# Designing a minibinder against a DUF2188 domain-containing protein

The target is a DUF2188 domain-containing protein from Hyphomicrobiales.

Target sequence: MNSQHTFHTIPCRQGWRVKEGGEILSTHPTQKEGWDAAVKASRLTLAQGKRCRAILHRLDGSIREERVYGRTLP

Starting binder: MSEKEIIRLFREFERFVLDYIAKNIGSSKGYKKFKKEFQRRRERILKRLKKAGDKKAVEAFENLFYAFYEILFDLYN

Folding the sequences together gives this model.
């Protein structure tokens, strides 16, 4: 349960930033590039057998999109 | 818009954010409501600064806003 990774794409002064667990992973000039990077990080994490999710935040901080990778349903 | 009015707007915004953080150390109680007000105040302040034509104040405020945005994100997300 504690191996969950969440990759956040959030707005910043320089454009868009990908963060995980309080760490900045990358910064991009556009939302698309930031989101693509978070999705790539999620797919690499899934390839390692780990569940994760990618969350795209709007300029106002609300959630625009969420993808869950490797979710196991009860 | 006078320089003193601009400074007051910035200080009021800072106080609003810092008061929330001080009251909610280690807790996200009321954070959803706070986030709505955080964005509403941003929009109102930007509207006033843009109406005044003060591009330097707009830039300074956006710097302040995003600095607080990341602090709040790290604390409550």

Every structure here, and every gain, loss or lack of change, is computed rather than measured.

## 1. Q39→T/E70→W/D74→E

In the starting binder, our initial template, Q39 on helix 2 hydrogen-bonds to the backbone of target D60. On helix 3, E70 and D74 form salt bridges with target R17 and K19, respectively. What happens if they become threonine, tryptophan and glutamate?

Prediction: The mutant is predicted to bind far worse, and the template stays. No reliable pose emerges. Disrupted charge pairing is plausible, but no single mutation can be blamed.

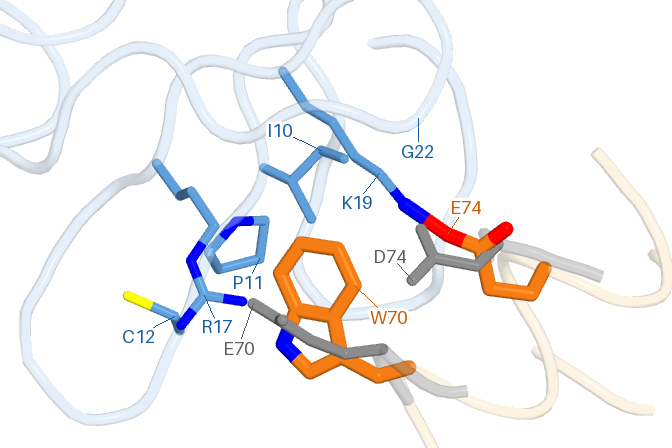
E70→W and D74→E near target I10, R17 and K19, with old side chains gray, new ones orange and target residues blue. The close-ups each come from a single predicted structure, whose polar contacts are dashed; only those that persist from model to model count as bonds in the text.

## 2. D74→S

Binder D74 pairs with target K19. Can a small, neutral serine stand in for it?

Prediction: This mutation is predicted to weaken binding greatly and is dropped. The complex cannot be modelled with confidence. Serine lacks a negative charge, suggesting that the salt bridge helps hold this end of helix 3 in place.

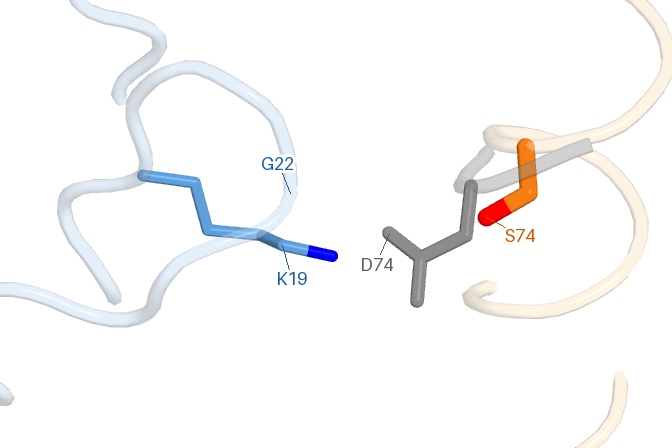
D74→S beside target K19 and G22.

## 3. K47→R/N63→D/Y66→F

Binder K47, on helix 2, has no lasting target contact. On helix 3, N63 hydrogen-bonds to target R13, and Y66 lies against P11, C12 and R13. What follows from swapping the base, adding an acid and removing the ring's hydroxyl?

Prediction: The combination is expected to enhance affinity and becomes the template. Binder D63 forms a salt bridge with R13, F66 extends its contacts to target L59, and R47 stays uninvolved. Charge pairing and a more hydrophobic ring could each help, though their contributions are not separated.

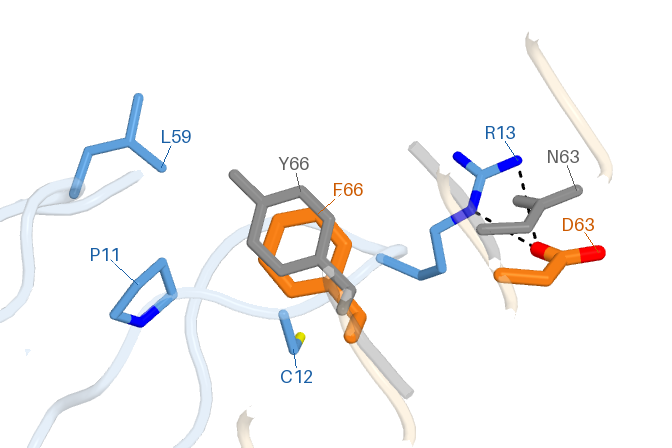
Y66→F and N63→D with target P11, C12, R13 and L59.

## 4. K35→M

Binder K35, on helix 2, only grazes target G61. How does an uncharged methionine fare here?

Prediction: It is predicted to boost binding greatly, and the template now includes it. M35 settles against target D60 and G61, although binder Q39 loses a hydrogen bond to the backbone of target L59. A flexible, nonpolar chain probably covers this loop more easily than lysine, whose charge favors water.

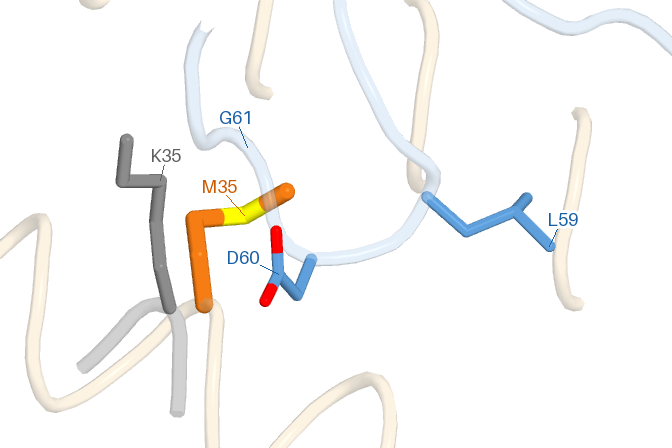
K35→M beside target L59, D60 and G61.

## 5. F65→H/E70→I

On helix 3, binder F65 rests on target L59, while E70 now pairs with R17 and K19. What if the ring becomes polar and the acid hydrophobic?

Prediction: The predicted effect is strongly negative, so neither mutation is kept. The mutant has no dependable pose. Isoleucine cannot form salt bridges, and histidine may suit leucine less well, so either could be responsible.

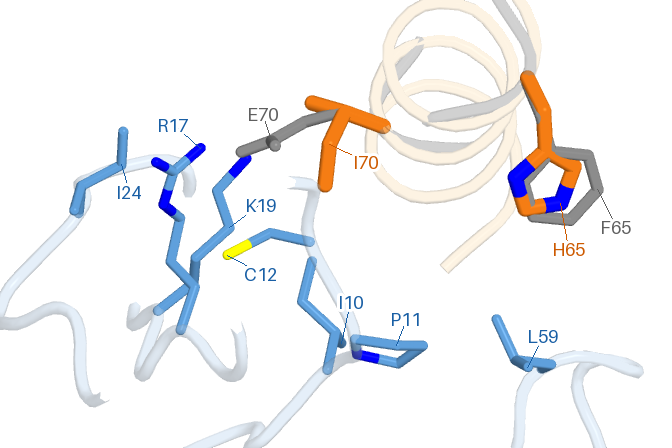
E70→I and F65→H, laid onto the template's pose, near target R17, K19 and L59.

## 6. E70→K

Binder E70 sits between the positive charges of target R17 and K19. What does reversing its charge do?

Prediction: Affinity is expected to fall sharply, and the template stands. K70 puts a positive charge close to K19. Elsewhere, binder E59 loses its salt bridge with target R13, and Y69 leaves target I10. Replacing attraction with repulsion is the likely cause.

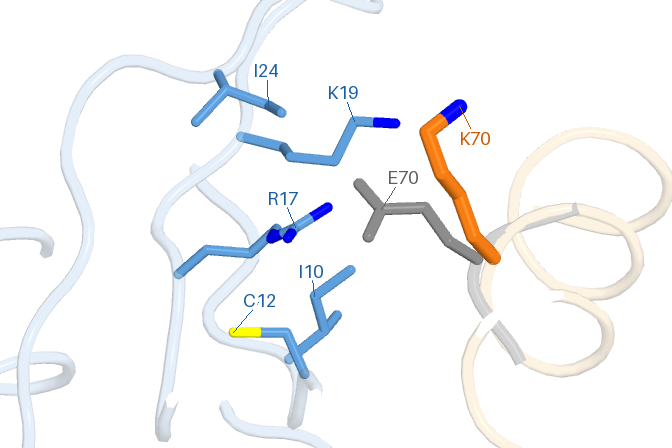
E70→K with target I10, R17 and K19.

## 7. D63→E/E70→S/F73→T

Binder D63 pairs with target R13, and E70 with R17 and K19. Farther along helix 3, F73 covers target H8, I10, K19 and H57. How does the interface respond to a longer acid and two smaller, neutral residues?

Prediction: These mutations are predicted to diminish binding severely and are discarded. E63 hardly reaches R13, S70 offers only a hydrogen bond to K19, and T73 retains just H8 and H57. Lost charge pairing and thinner packing probably both contribute.

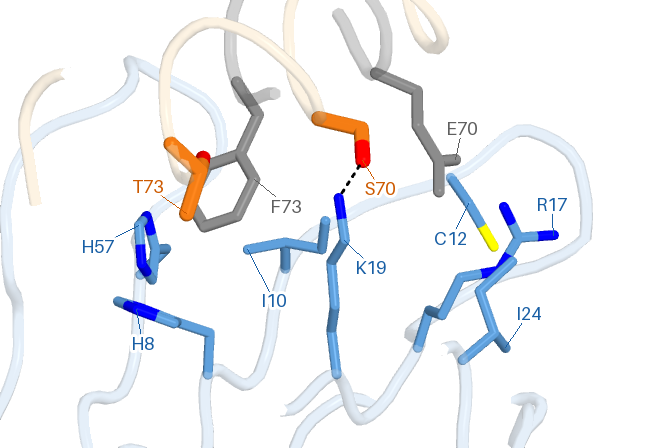
F73→T and E70→S with target H8, I10, R17, K19 and H57.

## 8. R42→W

Binder R42, on helix 2, brushes target L59. Does a large aromatic ring change anything?

Prediction: Predicted binding is essentially unchanged, and R42 stays. W42 also only skims L59, while the salt bridge to target R13 passes from binder E59 to E62. The position seems too peripheral for extra bulk to matter.

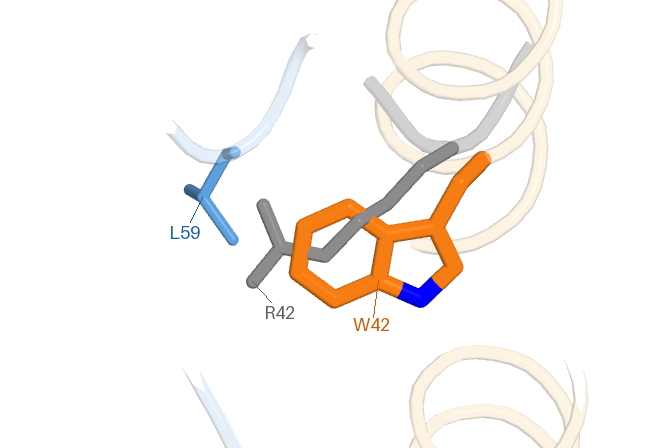
R42→W near target L59.

## 9. E62→K

Binder E62, on helix 3, lies against target R13. What comes of a positive charge here?

Prediction: The predicted effect is neutral, and the template keeps E62. K62 still leans on R13 despite their like charges. E62 forms no salt bridge in the template, which may explain why this reversal is tolerated.

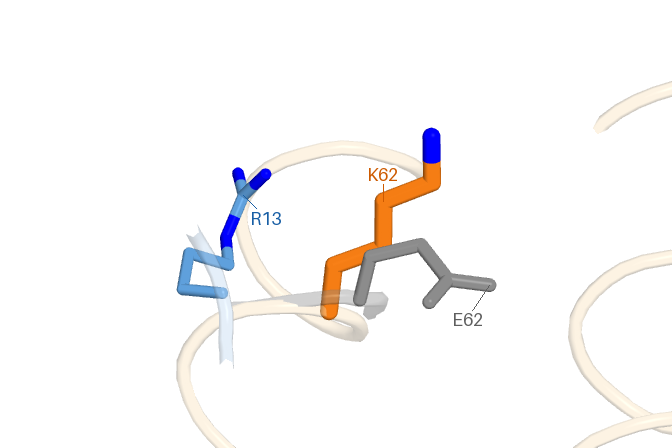
E62→K beside target R13.

## 10. Q39→F

Binder Q39 touches target L59 and D60. How does phenylalanine fit against this loop?

Prediction: The mutant is predicted to bind worse and is set aside. F39 reaches target G61 as well, but binder M35 loses D60 and G61, and F65 loses L59. The ring appears to gain its contacts at its neighbors' expense.

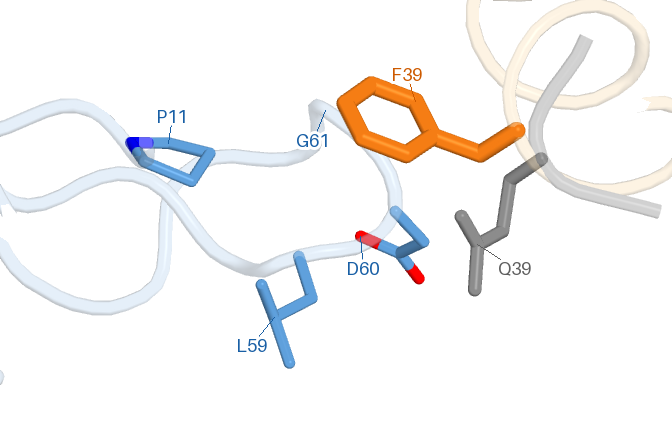
Q39→F with target P11, L59, D60 and G61.

## 11. F66→T

Binder F66 nestles among target P11, C12, R13 and L59. Can threonine take over?

Prediction: A large reduction in affinity is expected, so F66 remains. T66 touches only P11 and C12. Contacts also shift along helix 2, where binder M35 leaves the target and E43 comes near the like-charged target D60. Threonine is probably too small to span the site.

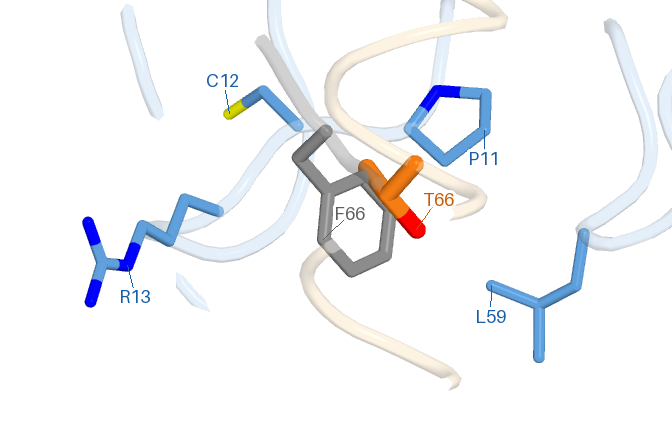
F66→T with target P11, C12, R13 and L59.

## 12. Q39→I

Return to binder Q39, against target L59 and D60. What about a branched aliphatic side chain?

Prediction: Isoleucine is predicted to weaken binding and is not adopted. I39 touches the same residues, and binder Y69 gains a hydrogen bond to the L59 backbone. However, M35 loses target G61 and F66 loses L59. As with phenylalanine, hydrophobic bulk here may disturb nearby packing.

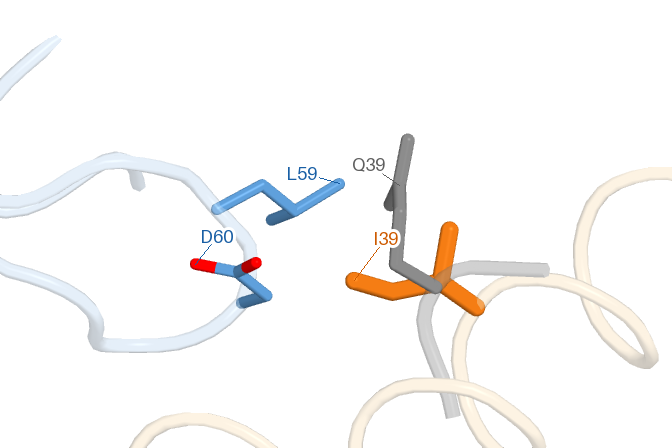
Q39→I beside target L59 and D60.

## 13. Q39→A/Y69→R

Binder Q39 contacts target L59 and D60. Y69, on helix 3, rests on target I10, P11 and L59 and hydrogen-bonds to the backbone of R58. What do alanine and arginine do together?

Prediction: The pair is predicted to strengthen binding, giving a new template. A39 touches only D60, and binder M35 loses target G61. R69 gives up I10, keeps P11 and L59, and hydrogen-bonds to the backbones of R58 and L59. Arginine's long chain and hydrogen-bond donors may suit this exposed backbone while alanine leaves room, but neither mutation is tested alone.

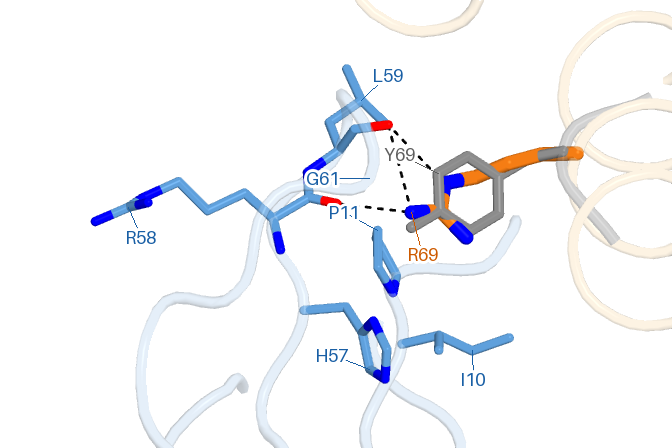
Y69→R with target I10, P11, R58 and L59.

## 14. F66→M

Binder F66 still bridges target P11, C12, R13 and L59. Is methionine, also hydrophobic, interchangeable with it?

Prediction: The mutant is predicted to bind much worse, leaving the template as it is. M66 misses P11, and binder E59 and E62 lose their hold on R13. Taken with the threonine result, this suggests that the site needs a broad, flat ring.

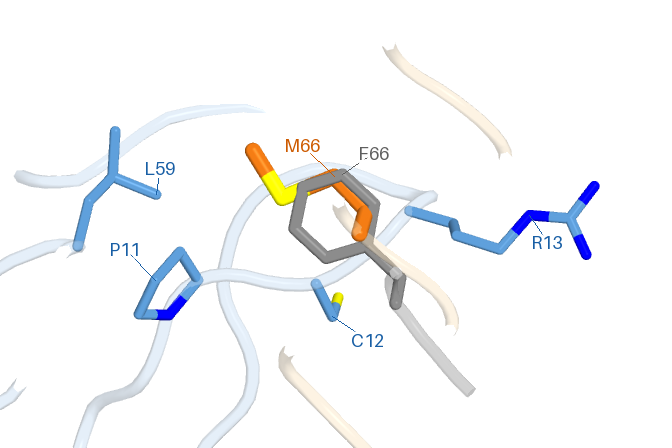
F66→M among target P11, C12, R13 and L59.

## 15. E62→K/D63→G

Binder E62 lies against target R13, and D63 forms a salt bridge with it. What if lysine and glycine replace these acids?

Prediction: The predicted effect is strongly negative, and both acids stay. K62 makes no stable contact, and G63 scarcely meets R13. Since E62→K alone is neutral on an earlier template, D63→G is the likelier cause. It removes the salt bridge, and glycine may also loosen the helix.

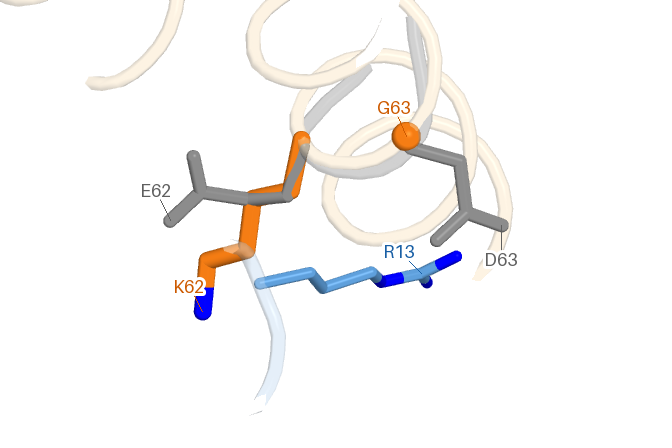
D63→G and E62→K beside target R13.

## 16. F66→R/F73→L

Binder F66 contacts target P11, C12, R13 and L59, while F73 covers H8, I10, K19 and H57. How do arginine and leucine serve in place of these rings?

Prediction: The pair is expected to reduce affinity drastically and is not carried forward. No credible pose is found. R66 could repel target R13, and earlier losses of that ring make it a suspect, but the share of L73 is unknown.

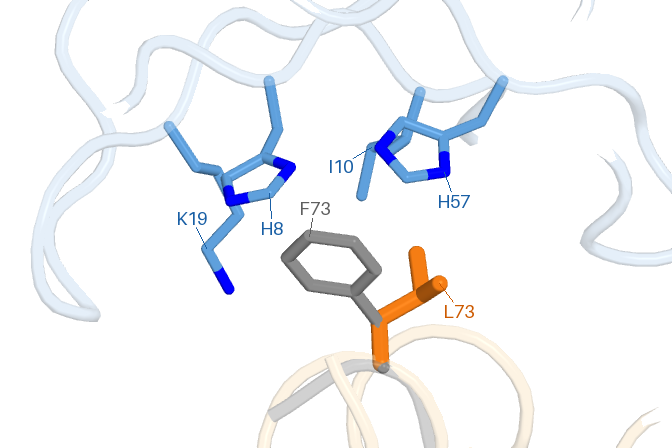
F73→L, laid onto the template's pose, with target H8, I10, K19 and H57.

## 17. F73→H

Binder F73 lies across target H8, I10, K19 and H57. What happens with a smaller, more polar ring?

Prediction: Binding is predicted to stay about the same, and the template retains F73. H73 keeps H8, I10 and H57 but loses K19. A flat ring may be enough here, even a polar one.

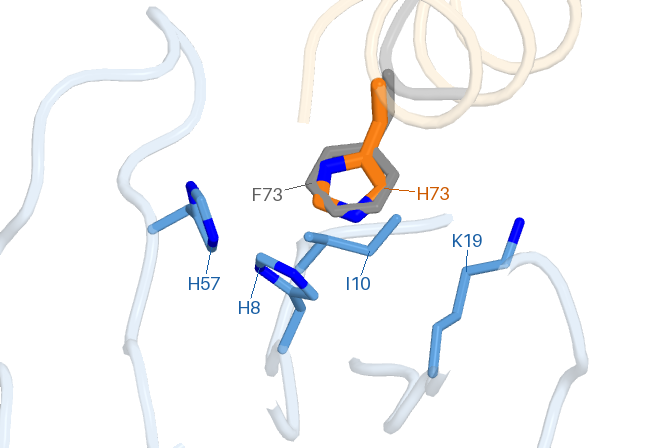
F73→H with target H8, I10, K19 and H57.

## What this target wants from a binder

The best design is mutant 13, which carries K35→M/Q39→A/K47→R/N63→D/Y66→F/Y69→R. It has a confidently modelled interface and is predicted to bind far better than the starting binder.

Final binder: MSEKEIIRLFREFERFVLDYIAKNIGSSKGYKKFMKEFARRRERILRRLKKAGDKKAVEAFEDLFFAFREILFDLYN

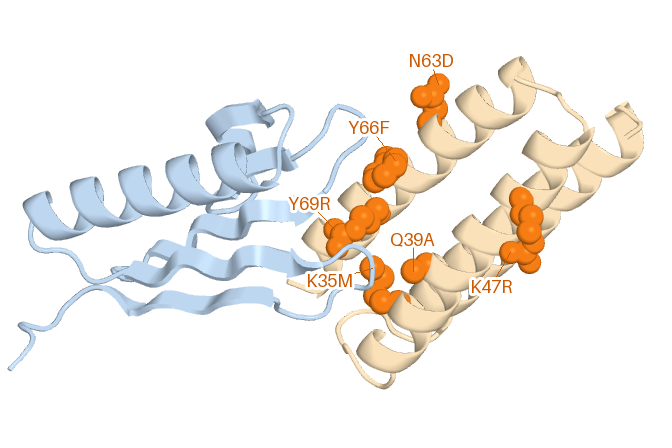
The final complex, with the target pale blue, the binder pale orange and side chains that differ from the start as orange spheres.

The predictions favor a helix 3 that combines acids with aromatic rings. Binder D63 meets target R13, supported by binder E59, while E70 and D74 meet target R17 and K19. Phenylalanine at binder position 66 spans target P11, C12, R13 and L59. Position 73 accepts phenylalanine or histidine against target H8, I10 and H57.

At the target's L59–G61 loop, the predictions favor methionine at binder position 35, and alanine at 39 together with arginine at 69, which hydrogen-bonds to the target backbone. Binder positions 42 and 62 tolerate the substitutions tried individually.

The predictions argue against a positive charge at binder position 70, removing the acid at 74, replacing the ring at 66 and placing bulky hydrophobic residues at 39. Losing the aspartate at 63 also looks costly, although that evidence comes only from combined mutations.